The starting design is a helical minibinder of 64 residues that lays its first two helices against dihydroneopterin aldolase from Alphaproteobacteria.

Target: MTTRDRIFVRDFVLPAEIGIYGHEFGRTQKVRFNVTVELAGSTRGARDLTTVMSYDIVTDAIRAILARGHIQFVEMLAEEIADAVLADERAACVHVRVEKLEIIDGGVGVEIVRERRAPGG

Starting design: SREAAERLLEEIYALALFVHEQGIDDEEIVEGLHEVIQLYMSGELEEGFRVIERLKRMAEEAAQ

In silico complex, binder last:
Amino acid sequence: MTTRDRIFVRDFVLPAEIGIYGHEFGRTQKVRFNVTVELAGSTRGARDLTTVMSYDIVTDAIRAILARGHIQFVEMLAEEIADAVLADERAACVHVRVEKLEIIDGGVGVEIVRERRAPGG
Amino acid sequence: SREAAERLLEEIYALALFVHEQGIDDEEIVEGLHEVIQLYMSGELEEGFRVIERLKRMAEEAAQ
């Protein structure tokens, strides 16, 4: 059993064009992002910023994905975020929660956990 | 397979777009799209293809 250091983005809210109902097109709704990244290496003693993954990678990925246009499924938004984060070799595992905030008085959405796949398997 | 998963996802997105373009708001079709995306995510590809084919027929009938 290993314990990993984590970086995170908590309660990051952006307007997003998302959903498959007709009334959801042509407008944005508030979406809340919670992303935690388990790092492959330790942050202890790091003296080089490129050694420790920046949370900017996470927020930049989210902004870039939303900028591409209307998103039909919160599930696939979560998957795309996870894929973008895991493209950085410093990320060993990512936890992504995406919540639509305008459906109920609260949040509804999806939460996924994705691990870096070992080579050859 | 990876190719089958990609094909299913493409069909899901294509149907979602068709449903939107036709103005279809049938709850069974919309809930079915949510079901099939979850089947895709869980790797249940054979069931995913069965559901998407049924939804396509329903959507084509609704569009007539």

On binder helix 1, Ile12, Tyr13 and Ala16 gather around the target's Phe73, while His20 meets its Phe25. On helix 2, Val30, Leu33 and His34 cover the target's Ile20 loop, and Ile37, Tyr40 and Met41 follow the target helix bearing Glu75, Met76 and Glu79. All structures and effects here are computed, and none has been confirmed by experiment. Every replacement is made in the binder.

## Step 1

Q: Which is predicted to bind more strongly, Y13V + K56Q or the starting design?

A: The starting design. Tyr13 rests against target Gln72 and Phe73, while Lys56, on helix 3, has no lasting contact. The variant cannot be placed reliably. Branched valine may suit the helix poorly, but neither replacement is tested alone.

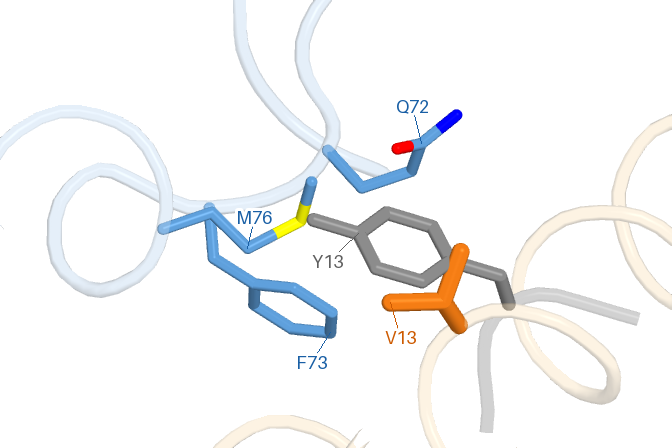
Y13V beside target Gln72, Phe73 and Met76, with the old side chain gray, the new one orange and target residues blue. Throughout, dashed lines are the polar contacts of just the one model drawn; the discussion ignores those that don't recur across predictions.

## Step 2

Q: Is I37M expected to increase affinity?

A: No, a decrease is expected. Ile37 sits against the target's hydrophobic Phe73 and Met76. Methionine is also hydrophobic, yet no dependable pose emerges, leaving the cause unclear.

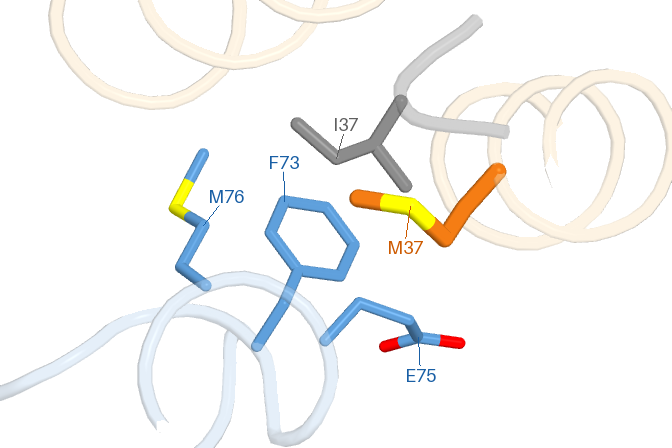
I37M with target Phe73, Glu75 and Met76.

## Step 3

Q: Does L17Q + V30Y favour or disfavour binding?

A: It is predicted to favour binding greatly, and becomes the running best. Like valine, Tyr30 covers target Ile20 and Tyr21, but it adds a hydrogen bond to the Gly22 backbone. Gln17, on helix 1, grazes target Gln72, where leucine had no steady partner. Either could contribute.

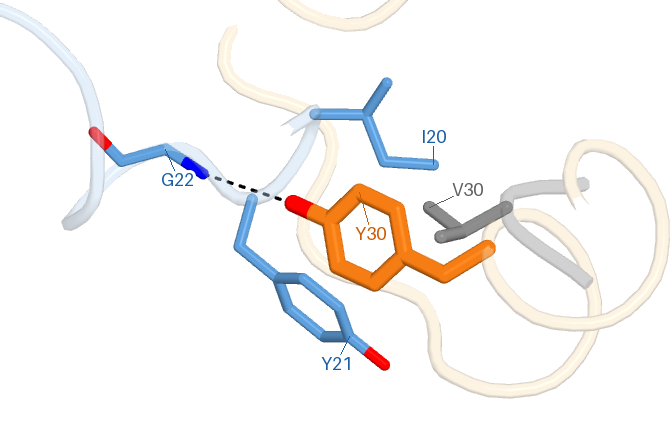
V30Y with target Ile20, Tyr21 and Gly22.

## Step 4

Q: How does A16R + Y30W rank against the running best?

A: The running best is predicted to bind far more strongly. The variant has no trustworthy pose. Arginine may crowd target Phe73, where little Ala16 fits, and tryptophan lacks Tyr30's hydroxyl.

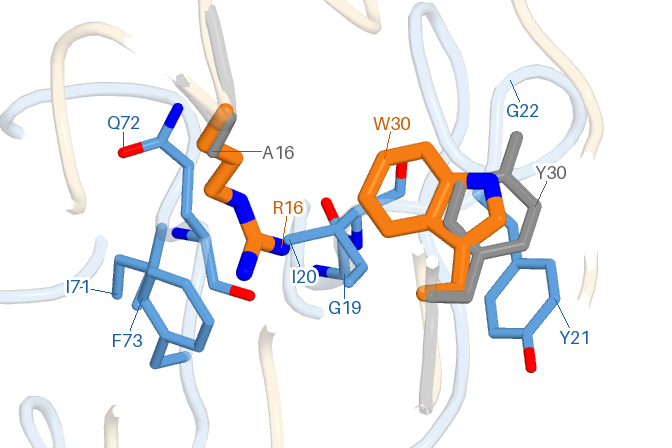
A16R + Y30W laid onto the earlier pose, near target Ile20, Tyr21, Gly22 and Phe73.

## Step 5

Q: Should E27R raise affinity?

A: No, a drop is predicted. Glu27, on helix 2, touches and hydrogen-bonds to target Tyr21. Arginine finds no stable partner, which may explain the loss in this pose.

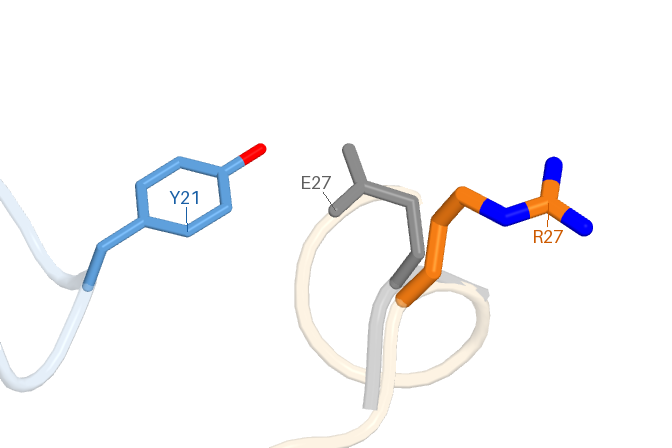
E27R with target Tyr21.

## Step 6

Q: What does E27K + Y30H + I37E do to binding?

A: It strongly disfavours predicted binding. The original residues engage target Tyr21, Gly22 and Phe73, among others, whereas the variant's placement is uncertain. One plausible problem is Glu37, which would bring negative charge beside the target's hydrophobic patch and Glu75.

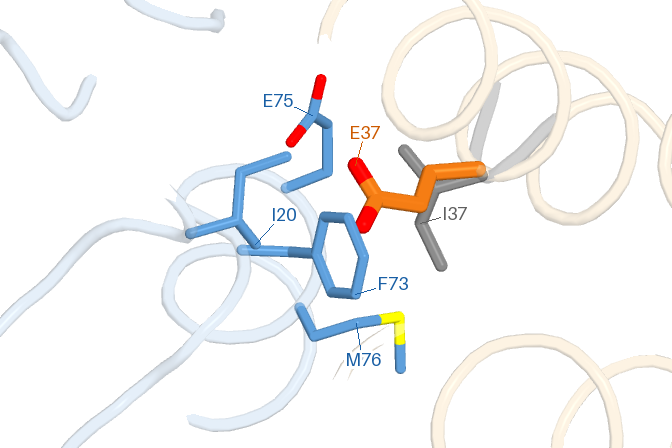
I37E laid onto the earlier pose, with target Ile20, Phe73, Glu75 and Met76.

## Step 7

Q: Which looks stronger, Y13F + E27Y + L33M or the running best?

A: The running best, by prediction. Phe13 keeps tyrosine's neighbours and gains a backbone hydrogen bond with target Gln72, and Met33 still meets target Ile20 and Phe73. Tyr27 gives up the link to target Tyr21, a possible but unisolated cause.

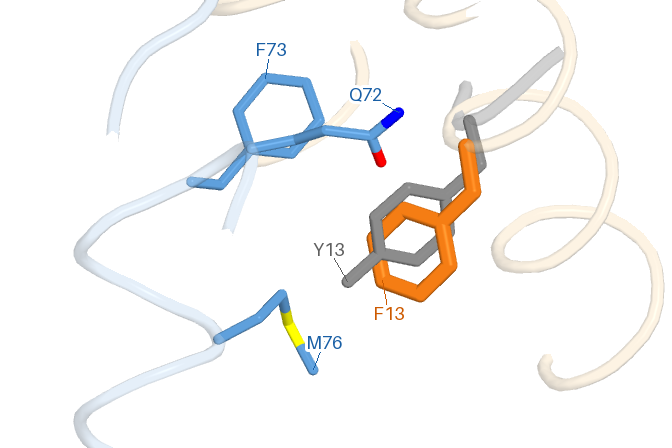
Y13F with target Gln72, Phe73 and Met76.

## Step 8

Q: Is Y13A expected to increase affinity?

A: Yes, an increase is expected, and Ala13 is carried forward. Of target Gln72, Phe73 and Met76, it retains only Met76, but its neighbours rearrange. Binder Ile12 reaches Met76, Ala16 shifts from Phe73 to Gln72, and His34 takes over from Glu27 in hydrogen-bonding to target Tyr21. A small, helix-friendly residue may let the binder settle better.

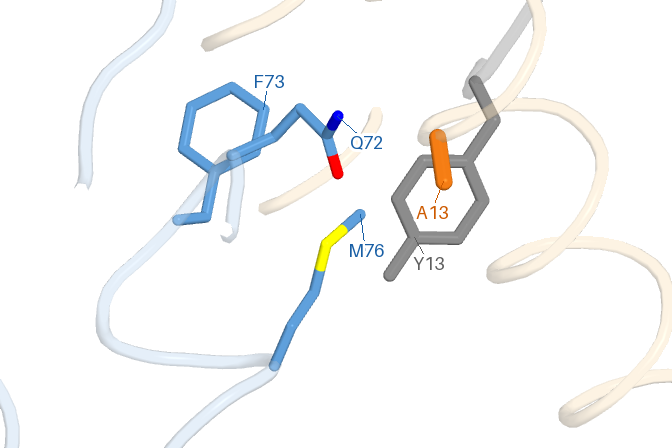
Y13A with target Gln72, Phe73 and Met76.

## Step 9

Q: Does Y40R help or hinder binding?

A: It is predicted to hinder binding severely. Tyr40 lies against target Glu79 and hydrogen-bonds to it. Arginine forms a salt bridge instead, but approaches the target's positive Arg114. Binder His34 also loses its bond to Tyr21, and Ile37 leaves Met76. These costs apparently outweigh the new charge pair.

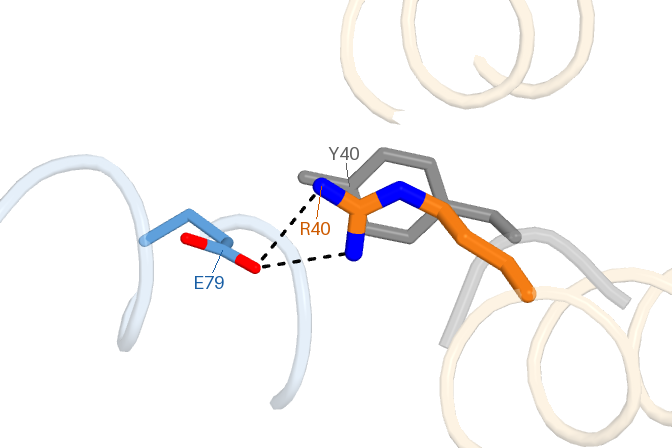
Y40R with target Glu79.

## Step 10

Q: Where does H20Y + H34K + I37L stand against the running best?

A: Its predicted binding is far weaker. Tyr20 stays on target Phe25, and Lys34 preserves the hydrogen bond to target Tyr21. Leu37, however, misses target Met76, while binder Leu33 leaves Phe73 and Gln38 loses a hydrogen bond to Glu75. Helix 2 may be less well seated.

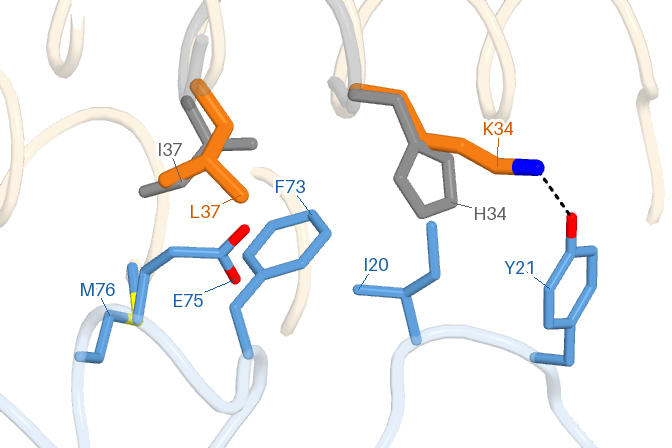
H34K + I37L with target Ile20, Tyr21, Phe73, Glu75 and Met76.

## Step 11

Q: Is higher affinity expected from Q17L + Y30L?

A: No, lower affinity is expected. Leu17 only brushes target Gln72, much as glutamine does. Leu30 still meets target Ile20 and Tyr21, but binder Leu33 loses Phe73. A ring may cover this loop better, though the two replacements cannot be separated.

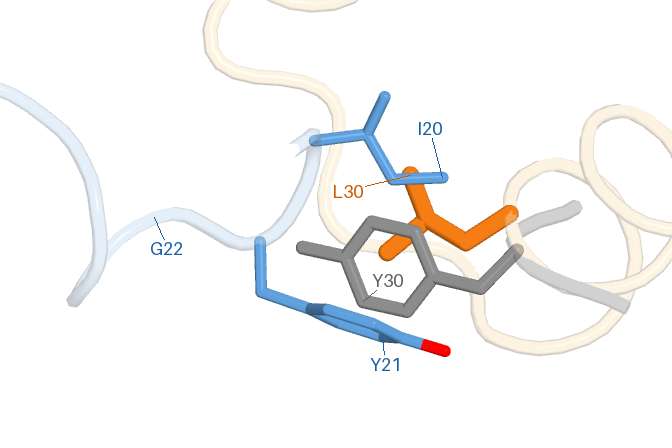
Y30L with target Ile20, Tyr21 and Gly22.

## Step 12

Q: Does H20Y + I37V + A62E favour binding?

A: It is predicted to disfavour binding heavily. Tyr20 adds target Gly22 to its Phe25 contact, and position 62, on helix 3, remains unengaged. The shorter Val37 misses target Met76, and binder His34 loses its bond to Tyr21, suggesting a poorer fit along helix 2.

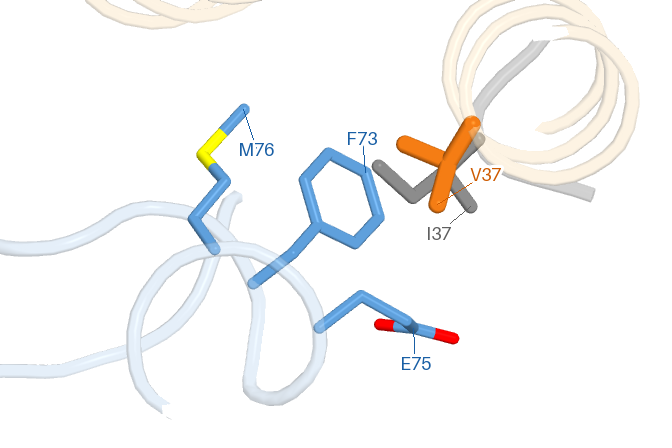
I37V with target Phe73, Glu75 and Met76.

## Step 13

Q: Which binds more strongly, R2K + I12M + Y30W or the running best?

A: The running best, by a wide predicted margin. Lys2, early in helix 1, trades proximity to target Arg117 for a salt bridge with Asp83, and Trp30 retains target Ile20 and Tyr21. Yet Met12 and binder Leu9 lose target Met76, while Leu33 loses Phe73 and His34 loses Ile20. Bulkier side chains may be unsettling the interface.

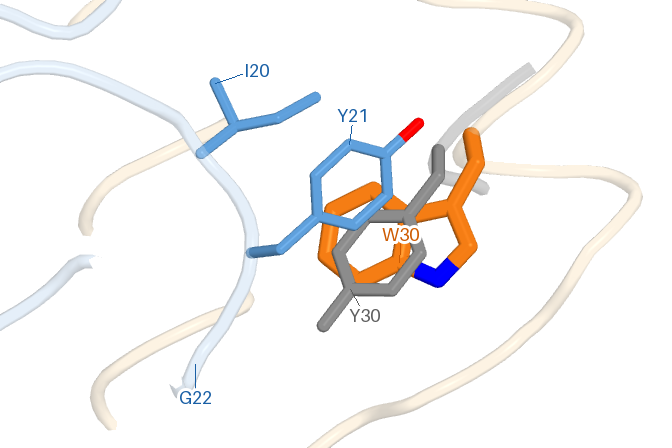
Y30W with target Ile20, Tyr21 and Gly22.

## Step 14

Q: Is E6R + I12S + H20Y expected to increase affinity?

A: Yes, a gain is expected, making this the running best. Glu6, on helix 1, has no steady partner, whereas Arg6 forms salt bridges with target Glu79 and Asp83. Ser12 keeps target Phe73 but releases Met76, and Tyr20 spans target Gly22 and Phe25. Charge pairing is a plausible driver, especially as Tyr20 also appears in weaker variants, but it is not isolated.

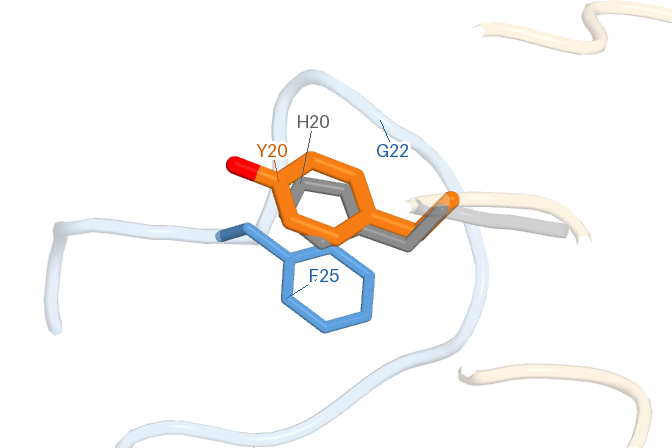
H20Y with target Gly22 and Phe25.

## Step 15

Q: How does A5S + Y30H + I37M affect binding?

A: It has no clear predicted effect, so the running best stays. Position 5, on helix 1, stays out of contact. His30 keeps target Ile20 and Tyr21, and Met37 keeps target Phe73 and Glu75. Binder Leu33 regains Phe73, perhaps offsetting losses such as Arg6's salt bridge to Glu79.

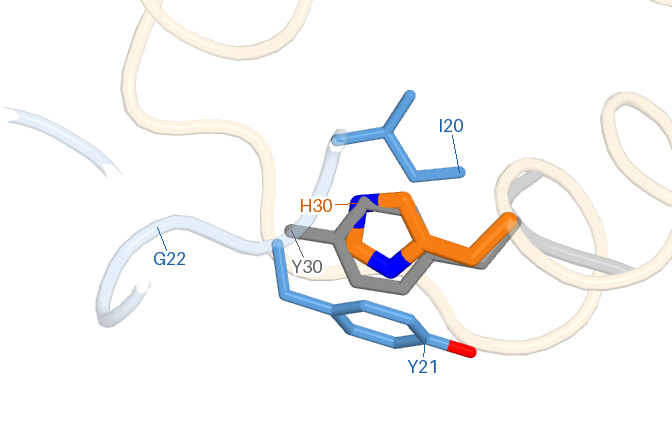
Y30H with target Ile20, Tyr21 and Gly22.

## Step 16

Q: Which is stronger, I37M alone or the running best?

A: Neither; they look equivalent in prediction, and Ile37 stays. Methionine meets the same target residues, Phe73 and Glu75, with modest gains on helix 2 and losses on helix 1. This replacement hurts in step 2, so its effect seems to depend on the surrounding design.

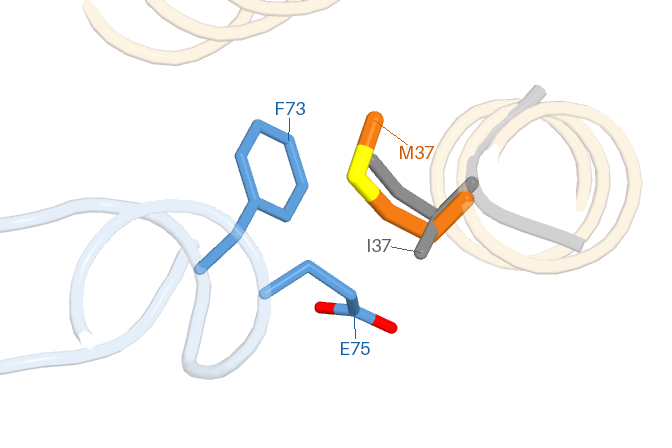
I37M with target Phe73 and Glu75.

## Step 17

Q: Should E10Q + S12F increase affinity?

A: No, a large decrease is expected. Binder Glu10 only skims target Met76, and Ser12 lies against target Phe73. The variant yields no convincing pose. Phenylalanine may be too bulky here, though Gln10 could share the blame.

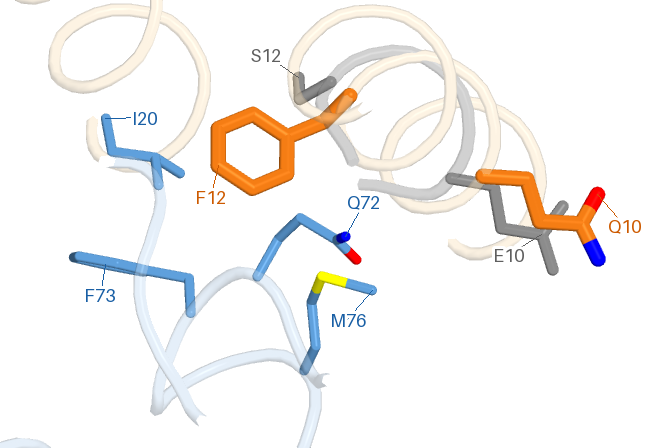
E10Q + S12F with target Ile20, Gln72, Phe73 and Met76.

## What the target wants

The best design comes from step 14 and carries E6R + I12S + Y13A + L17Q + H20Y + V30Y. It is confidently placed and predicted to bind far better than the start.

Final design: SREAARRLLEESAALAQFVYEQGIDDEEIYEGLHEVIQLYMSGELEEGFRVIERLKRMAEEAAQ

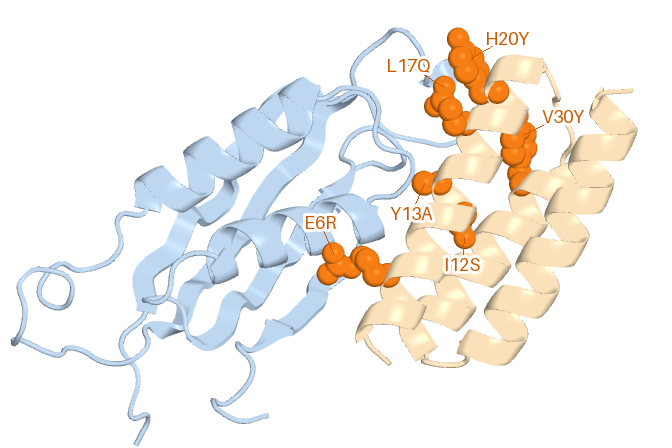
The final complex, with the target pale blue, the binder pale orange and side chains that differ from the start as orange spheres.

The predictions favour small residues at binder positions 12, 13 and 16, around target Gln72 and Phe73, with hydrophobic Leu9, Leu33, Ile37 and Met41 along the surface from target Ile20 to Met76. At the target's Ile20 to Phe25 stretch, they favour rings: Tyr20, Tyr30 (histidine appears tolerable) and the hydrogen-bonding His34. Binder Gln17 offers a polar partner to target Gln72. The target's acidic Glu79 and Asp83 suit Arg6, with neutral Tyr40 alongside.

Arginine at binder position 40 is disfavoured, as it is at 27 in the earlier pose. On the weaker evidence of combined replacements, the predictions also argue against phenylalanine at 12, arginine at 16, tryptophan at 30, and glutamate, valine or leucine at 37.